Side-chain swaps in an antibody Fv against a Nif11 domain-containing protein

The target is a Nif11 domain-containing protein, or one domain of it: MQPTPMTQTDAAVFGRLIKPDHSDFSPTAAREILSLQFDDDDKARMHQLSLKAQEGTLTPDEQAEIESYRRAGYMLGVLWSKARLSLSRAGLGAANGHHT

The starting binder is an antibody Fv with a heavy chain (HC) and a light chain (LC): VH: EVQLQESGPSLVKPSQTLSLTCSVTGDFITFYFWSWIRKFPGNKLEYMGYIGLGGNTDYHPSLKSRISITRDTSKNQHYLQLSSVTTEDTATYYCANHQNEYWGEGTLVTVSA VL: DIVLTQSPATLSVTPGDSVSLSCRASQSIEKYLHWYQQKSHESPRLLIKYASTRASGIPSRFSGSGSGTDFTLSINSVETEDFGMYFCQQDYDVLLTFGGGTKLEIK

Predicted starting complex, target first:
């Protein structure tokens, strides 16, 4: 519920580092990045924490934990966006050169 | 569990715009990537496109002139608009997350005069 | 576009039989092939990702194999709950495409 230091510091720093509007991942790297995801234990824990958040029963430690998942998910989403852009741009460039 | 639910009209007239909403609950960290897939009569599946965190979209080439995928992150929702529909757009429409692990229940949209 | 061709279109079997479903790609897609099951009136369910990795909660009677252009979904000892449609899908290219499906039905 509480938005966070994430918007002003972590998110901005990640955006400047990763540059998700640039298309410079190789296709191989982009495909591997797109395959990243939380494992089953983390998905189950995220679900638990989400239910507790809806009920208003998060402890302070659990509030910190759900914020950690939120930050990790945001970073992964930025990486995924760059990866898809990189694949799209590689397909356009390859189409012009592939037939020669 | 992430839960996705499509909503919108079940009947649309030819030449109108089909507008659908995908509401996402249960896991907010996976909503950065959202896609739309449709299943035609006869069981043919077609990936329509996606929208990512930065607002980047990528659409099926055959739909590019008619499709728009948008989002409202404050509502945790994604939207599909498909303009100038014909009876060939009759299908069950699904929203899904990245890697198609979580799918909505699907909503049948019939395009008929 | 990367075309995925599934065969056979329909497979009629008795519970207890073991079956193999084929998916062939029009170009190499390496390991980037995924399998889905869709039963009547349900959403698709991810079974196998990256050619051979079972998704969470999928019974061990389902297995996948192959790479490049030829892929197989195997079901060892089909159960009555397994009847339905099976689709392959690739994400090697940014434009995701699906196969035409194989219907697994009771003989």
């Amino acid at each position: 519920m509480q938005p966070t230091p994430m918007t002003q510091t972590d998110a901005a720093v990640f955006g400047r580092l990763i540059k998700p509007d640039h298309s410079d991942f190789s296709p191989t790297a982009a495909r591997e990045i797109l395959s990243l995801q939380f494992d089953d234990d983390d998905k189950a824990r995220m679900h638990q924490l989400s239910l507790k958040a809806q009920e208003g029963t998060l402890t302070p430690d659990e509030q910190a934990e759900i914020e950690s998942y939120r930050r990790a998910g945001y970073m992964l989403g930025v990486l995924w966006s760059k990866a898809r852009l990189s694949l799209s741009r590689a397909g356009l460039g390859a189409a012009n050169g592939h037939h020669t | 569990e992430v839960q996705l639910q499509e909503s919108g009209p079940s009947l649309v007239k030819p030449s109108q715009t089909l507008s659908l909403t995908c509401s996402v609950t249960g896991d907010f960290i996976t909503f950065y990537f959202w896609s739309w897939i449709r299943k035609f009569p006869g069981n043919k599946l077609e990936y329509m496109g996606y929208i990512g965190l930065g607002g980047n979209t990528d659409y099926h080439p055959s739909l590019k002139s008619r499709i728009s995928i948008t989002r409202d992150t404050s509502k945790n929702q994604h939207y599909l608009q498909l303009s100038s529909v014909t009876t060939e757009d009759t299908a069950t429409y699904y929203c899904a997350n990245h890697q198609n692990e979580y799918w909505g229940e699907g909503t049948l949209v019939t395009v008929s005069a | 576009d990367i075309v995925l061709t599934q065969s056979p279109a329909t497979l009629s079997v008795t519970p207890g039989d073991s079956v193999s479903l084929s998916c062939r790609a029009s170009q190499s897609i390496e390991k980037y092939l995924h399998w889905y099951q869709q039963k009547s009136h349900e959403s698709p369910r991810l079974l196998i990702k990256y050619a051979s990795t079972r998704a969470s909660g999928i019974p061990s009677r389902f297995s996948g194999s192959g790479s490049g252009t030829d892929f197989t979904l195997s079901i060892n000892s089909v159960e009555t709950e397994d009847f339905g449609m099976y689709f392959c899908q690739q994400d090697y290219d940014v434009l995701l495409t699906f196969g035409g499906g194989t219907k697994l039905e009771i003989k």

The site is mostly helical. One stretch, from R31 to K43, offers charged side chains and accessible backbone. Another, from Y69 to S88, sets aromatic and aliphatic residues around G73 and G77 and includes the positively charged R84. Binder residues carry the prefix HC or LC, target residues carry none, and numbering runs sequentially along each chain instead of following an antibody scheme. The structures and binding effects described here may be plausible, but all are computed and none is measured. Each mutant is built on the best design so far, called the baseline, and compared with it.

The first mutant combines HC D27V with HC Y32K and underperforms badly in silico. In the starting design, HC D27 only grazes S50, and HC Y32 sits at the edge of contact with G73 and G77. The mutant cannot be placed reliably on the target, so there are no new contacts to compare. Such light original contacts do not explain the size of the loss, and neither swap can be singled out.

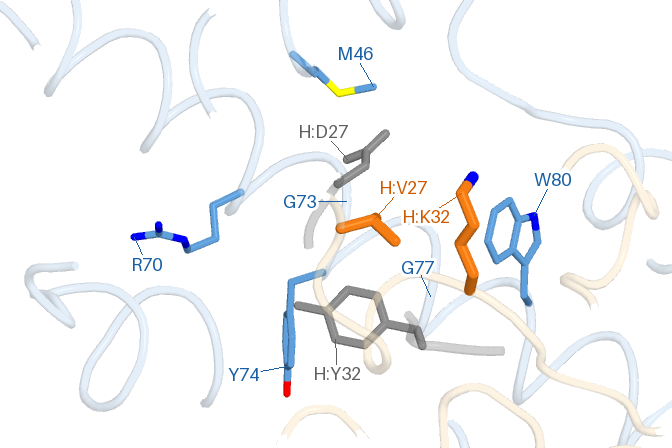
HC Y32K and HC D27V are laid onto the earlier design's pose near M46, R70, G73, Y74, G77 and W80, with old side chains in gray, new ones in orange and target residues in blue. In every panel, a dashed line is a polar contact in that particular model; the text goes by what most predictions agree on, which may be fewer bonds.

The swap LC Y32M is predicted to impair binding severely. The tyrosine, in CDR-L1, lies against R31 and hydrogen-bonds to E32. Methionine has neither a flat ring to rest on the arginine nor a hydroxyl to offer the glutamate. That is a likely reason for the loss, although the mutant yields no trustworthy pose in which to check it.

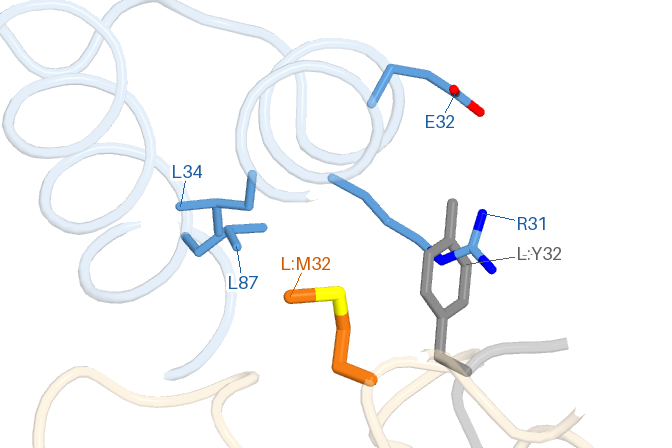
LC Y32M is shown with R31, E32, L34 and L87 of the target.

With LC V94T, predicted affinity is much higher. The valine, in CDR-L3, touches L87 and S88 and makes a backbone hydrogen bond to R84. Threonine keeps all of this and also packs against R84. It has nearly the shape of valine, with a hydroxyl in place of a methyl, which may better suit a spot bordered by arginine and serine. This mutant becomes the baseline.

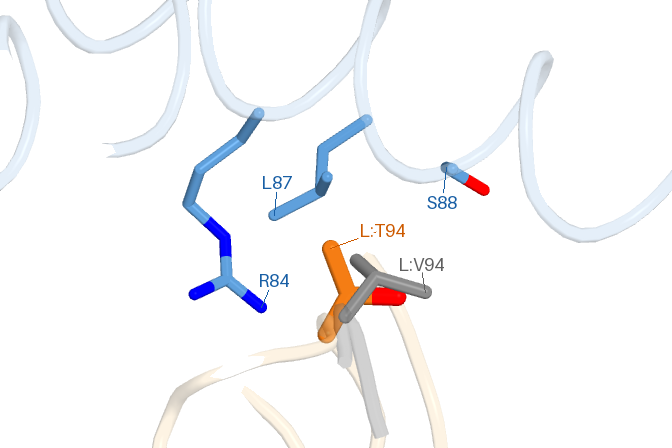
LC V94T is shown with R84, L87 and S88 of the target.

The mutant carrying HC I29Y and HC N56R outperforms the baseline in silico. In CDR-H2, HC N56 scarcely reaches S81. The longer arginine forms a salt bridge with D21, hydrogen-bonds to S81 and to the backbone of P20 and S81, and rests on L85. In CDR-H1, HC Y29 gives up the isoleucine's packing against Y69 and R70, but HC F28 now meets M46 and Y69, and HC D27 settles against S50. The gain could come from the arginine, the readjusted CDR-H1 or both. Both swaps are carried forward.

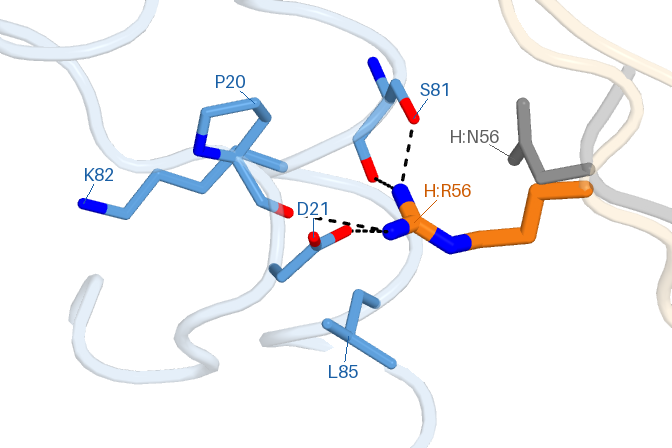
HC N56R is shown with P20, D21, S81, K82 and L85 of the target.

Pairing HC Y32S with LC T94D is predicted to be damaging. HC Y32 makes only glancing contacts, and the serine retains just the one with W80. LC D94 gains a salt bridge to R84 but loses the threonine's backbone hydrogen bond and its contact with L87. Meanwhile R84 loses its hydrogen bonds with HC Y47 and HC Y50 and its salt bridge with HC D58. The new carboxylate may draw the arginine away from its existing partners, so that an added ion pair costs more than it brings. Neither swap is kept.

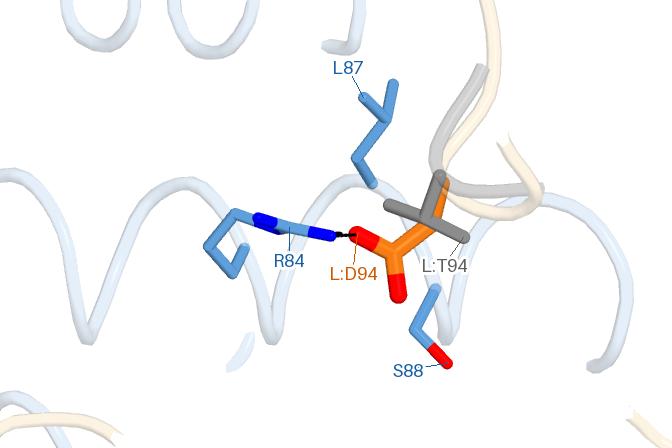
LC T94D is shown with R84, L87 and S88 of the target.

When HC F31L is combined with LC Y32F, predicted affinity is far lower. HC F31 covers G73 and Y74, whereas the leucine finds no lasting contact. LC F32 still lies against R31 but, lacking the hydroxyl, cannot bond to E32. HC Q99 also loses its hydrogen bond to the backbone of L36. Each swap removes an interaction, and this mutant alone cannot divide the cost between them.

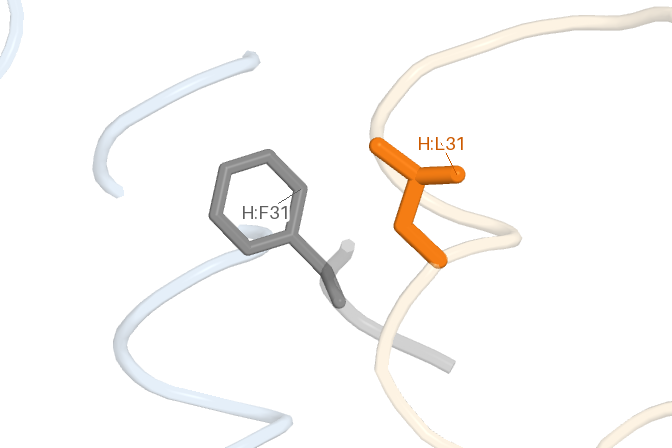
HC F31L is shown with the old binder laid onto the new pose, and no target residue is near enough to be drawn.

HC L53Y together with LC Y50F is predicted to be tolerated, with no clear gain. HC L53 sits on Y74, G77 and V78. The tyrosine keeps that footing, extends to P20 and S81, and hydrogen-bonds to Y74. LC F50 packs against S35 as its predecessor does, suggesting that the hydroxyl there matters little. The bond from HC Q99 to the L36 backbone is lost, which may offset the added contacts. The baseline stands.

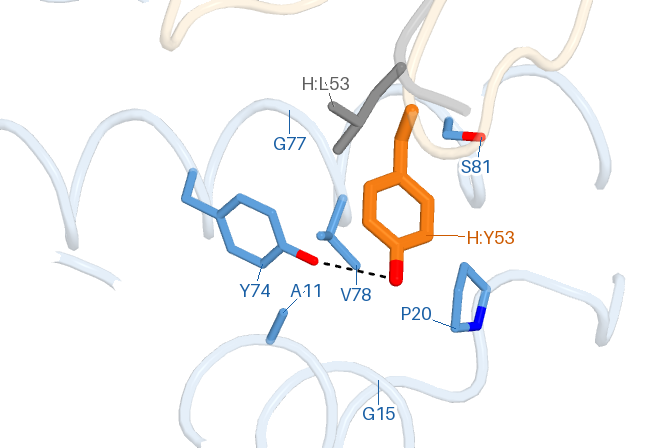
HC L53Y is shown with target residues including P20, Y74, G77, V78 and S81.

HC L53V on its own leaves predicted affinity about level. Valine reaches Y74, G77 and V78 just as leucine does, while elsewhere HC D27 slips off S50 and HC Q99 releases the L36 backbone. This patch appears to accept nonpolar surfaces of quite different sizes without favoring any of those tried. Leucine stays in the baseline.

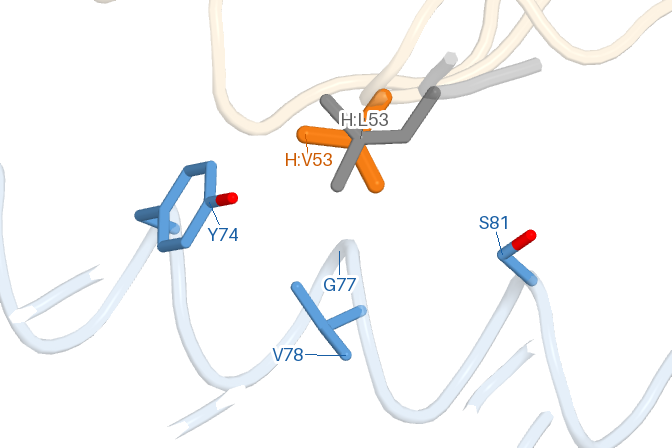
HC L53V is shown with Y74, G77, V78 and S81 of the target.

The combination of HC E101D and LC Y92Q is predicted to impair binding greatly. In CDR-H3, the shorter HC D101 preserves the salt bridge with K43 but not the hydrogen bond to Q37. LC Q92 still touches R31, without the backbone hydrogen bond seen with tyrosine. The disturbance spreads: HC Q99 gains contact with Q37 but loses its bond to the S35 backbone, and R84 loses both its salt bridge with HC D58 and its backbone hydrogen bond with LC T94. Such scattered losses suggest a shift in how the Fv sits, which either swap could cause.

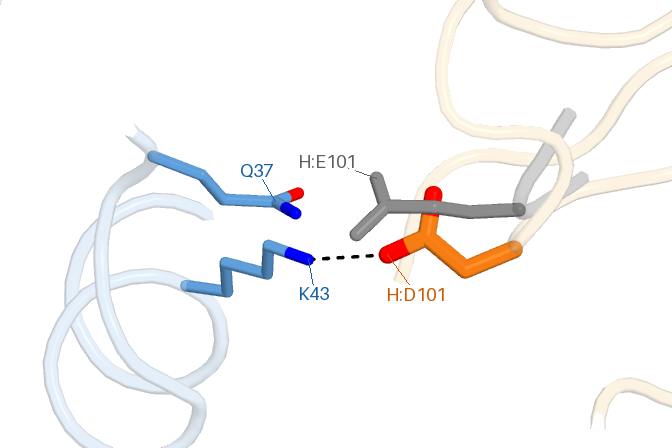
HC E101D is shown with Q37 and K43 of the target.

Pairing HC D27E with HC Y50D is predicted to be advantageous. HC D27 rests only on S50. Glutamate, longer by a methylene, also reaches A53 and I66, forms a salt bridge with R70 and makes a backbone hydrogen bond to S50. HC D50 replaces the tyrosine's packing and hydrogen bond to R84 with a salt bridge, and HC F31 picks up W80. In exchange, HC H98 stops packing against L34, and the hydrogen bonds from HC E101 to Q37 and from LC T94 to R84 disappear. Matching acids to the target's arginines plausibly outweighs these losses, though the two swaps are not tested apart. Both enter the baseline.

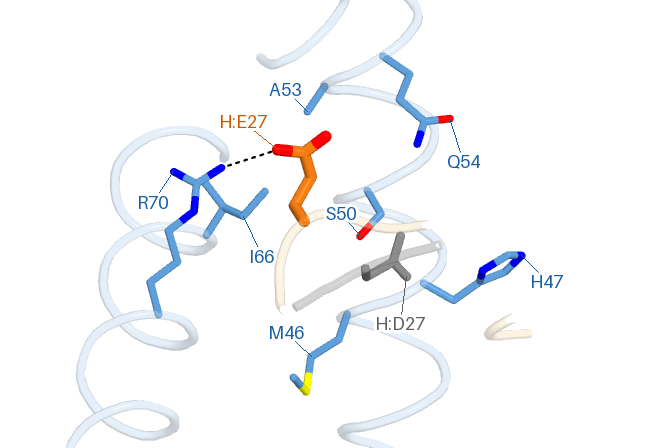
HC D27E is shown with M46, H47, S50, A53, Q54, I66 and R70 of the target.

The HC T30S mutant performs on a par with the baseline in silico. Neither threonine nor serine engages the target steadily from this CDR-H1 position, so removing a methyl would be expected to matter little. HC F31 loses its contact with W80 at no evident cost. The swap is not adopted.

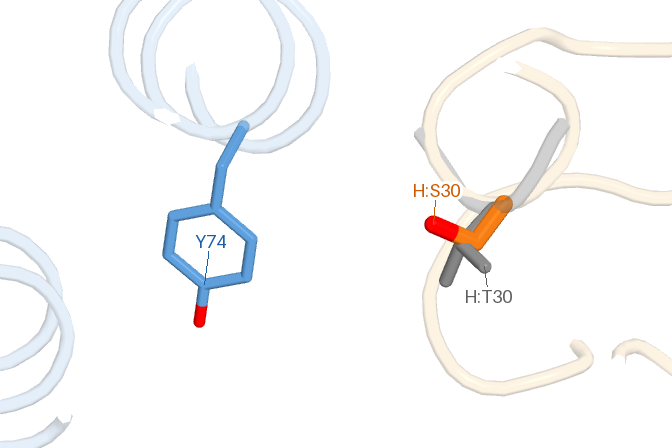
HC T30S is shown with Y74 of the target.

With HC Y32F and HC Y102M, predicted affinity is essentially unchanged. HC Y32 leans on W80 in this baseline, and phenylalanine adds F38 and M46, although HC F31 comes away from W80. HC Y102 only brushes K43, and methionine makes no persistent contact. Nonpolar packing seems to be redistributed more than strengthened, and the baseline is retained.

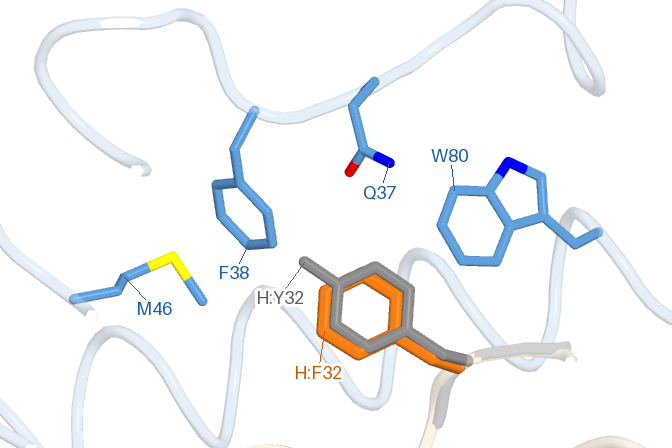
HC Y32F is shown with Q37, F38, M46 and W80 of the target.

HC F31L, now made alone, underperforms in silico. The phenylalanine lies among F38, G73, Y74 and W80. Leucine keeps most of these neighbors but trades Y74 for L76. In addition, HC L53 leaves G77 and HC H98 loses its hydrogen bond to the L34 backbone. A broad ring probably fills the shallow space over G73 better than a branched side chain does. This agrees with the earlier mutant containing HC F31L, which also loses Y74.

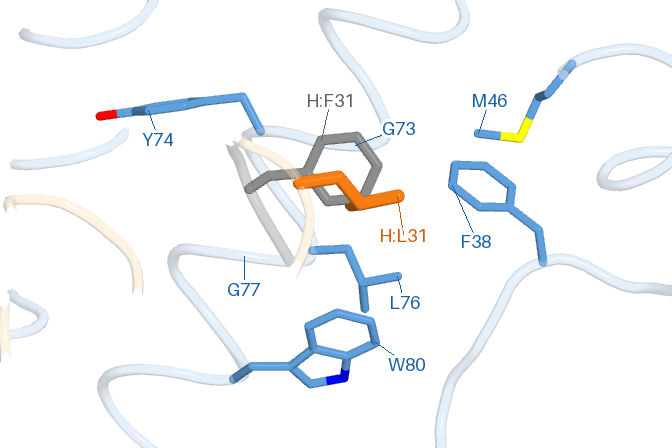
HC F31L is shown with F38, M46, G73, Y74, L76, G77 and W80 of the target.

LC Y50I with LC D93R is predicted to impair binding. The tyrosine lies against S35, which isoleucine hardly reaches. LC D93 has only a marginal contact with L87, and the arginine finds no steady partner. HC F31 gains contact with M46, evidently without making up the difference. Since the mutant containing LC Y50F is tolerated, loss of the ring is a reasonable explanation, but the charge reversal may also contribute. Both swaps are dropped.

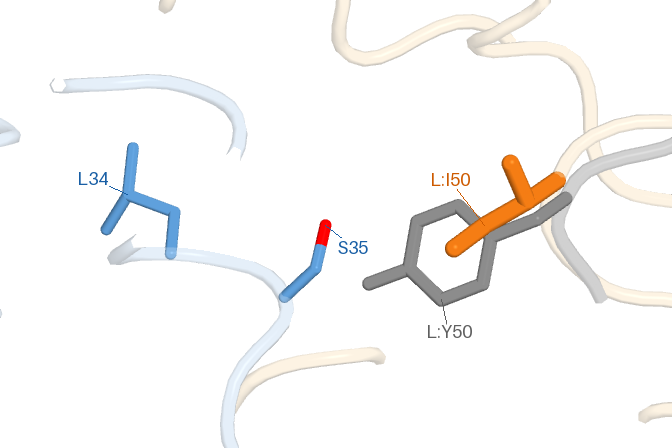
LC Y50I is shown with L34 and S35 of the target.

The mutant carrying HC D50G and LC S56T is predicted to be tolerated, without advantage. Glycine removes a salt bridge to R84, while HC D58 gains packing against that arginine. LC T56 keeps the serine's hydrogen bond to D40 and adds packing there. HC E101 regains its bond to Q37, but HC F33 leaves W80 and S81, and HC Q99 releases the L36 backbone. The HC D50 salt bridge thus seems either dispensable or compensated by the other changes. The baseline stands.

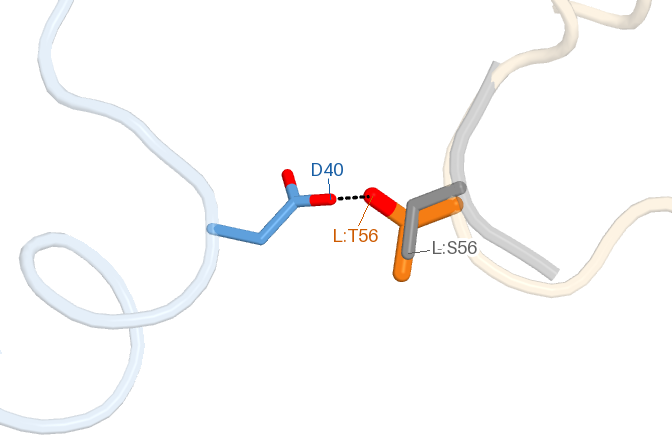
LC S56T is shown with D40 of the target.

The best design overall carries HC D27E, HC I29Y, HC Y50D, HC N56R and LC V94T. It far outperforms the starting Fv in silico, and its interface is modelled with confidence. Its sequence is: VH: EVQLQESGPSLVKPSQTLSLTCSVTGEFYTFYFWSWIRKFPGNKLEYMGDIGLGGRTDYHPSLKSRISITRDTSKNQHYLQLSSVTTEDTATYYCANHQNEYWGEGTLVTVSA VL: DIVLTQSPATLSVTPGDSVSLSCRASQSIEKYLHWYQQKSHESPRLLIKYASTRASGIPSRFSGSGSGTDFTLSINSVETEDFGMYFCQQDYDTLLTFGGGTKLEIK

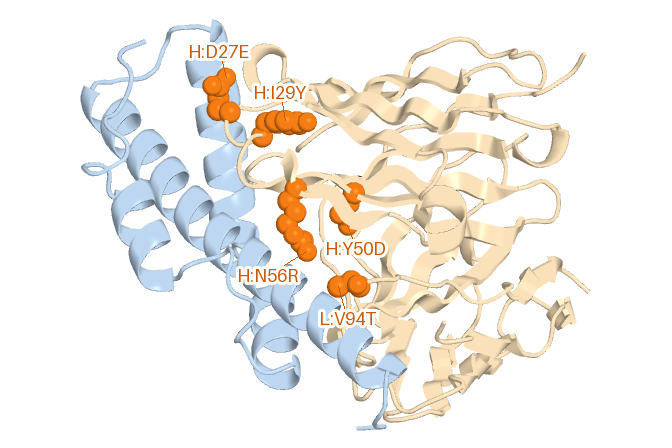
The whole final complex is shown with the target in pale blue, the binder in pale orange and the side chains that differ from the start as orange spheres.

The predictions favor a binder that covers the target's nonpolar helical surface with rings and meets the surrounding charges with polar groups of suitable reach. HC F28, HC F31, HC Y32, HC F33 and HC L53 supply the cover, from M46 and Y69 to V78 and W80. Phenylalanine is preferred to leucine at HC position 31, whereas HC position 53 accepts leucine, valine or tyrosine. Along the other stretch, the favored arrangement has LC Y32 and LC Y92 on R31, LC K31 and LC Y32 bonded to E32, and a ring at LC position 50 on S35. HC H98 and HC Q99 bond to the target backbone between L34 and L36, and HC E101 pairs with K43.

Near R70, the predictions favor a long acidic side chain at HC position 27. Near R84, they favor the acid HC D58 and a small, neutral, polar threonine at LC position 94, the only swap predicted to improve binding when made alone. HC D50 appears less necessary. HC R56 belongs to a favorable pair of swaps, but in the final model it rests on L85 close to the like charge of R84, without its bridge to D21, so its role is uncertain. The clearest things to avoid are methionine in place of LC Y32 and leucine in place of HC F31. Paired swaps also argue against an acid at LC position 94, a nonaromatic residue at HC position 32 or LC positions 50 and 92, and a shorter acid at HC position 101.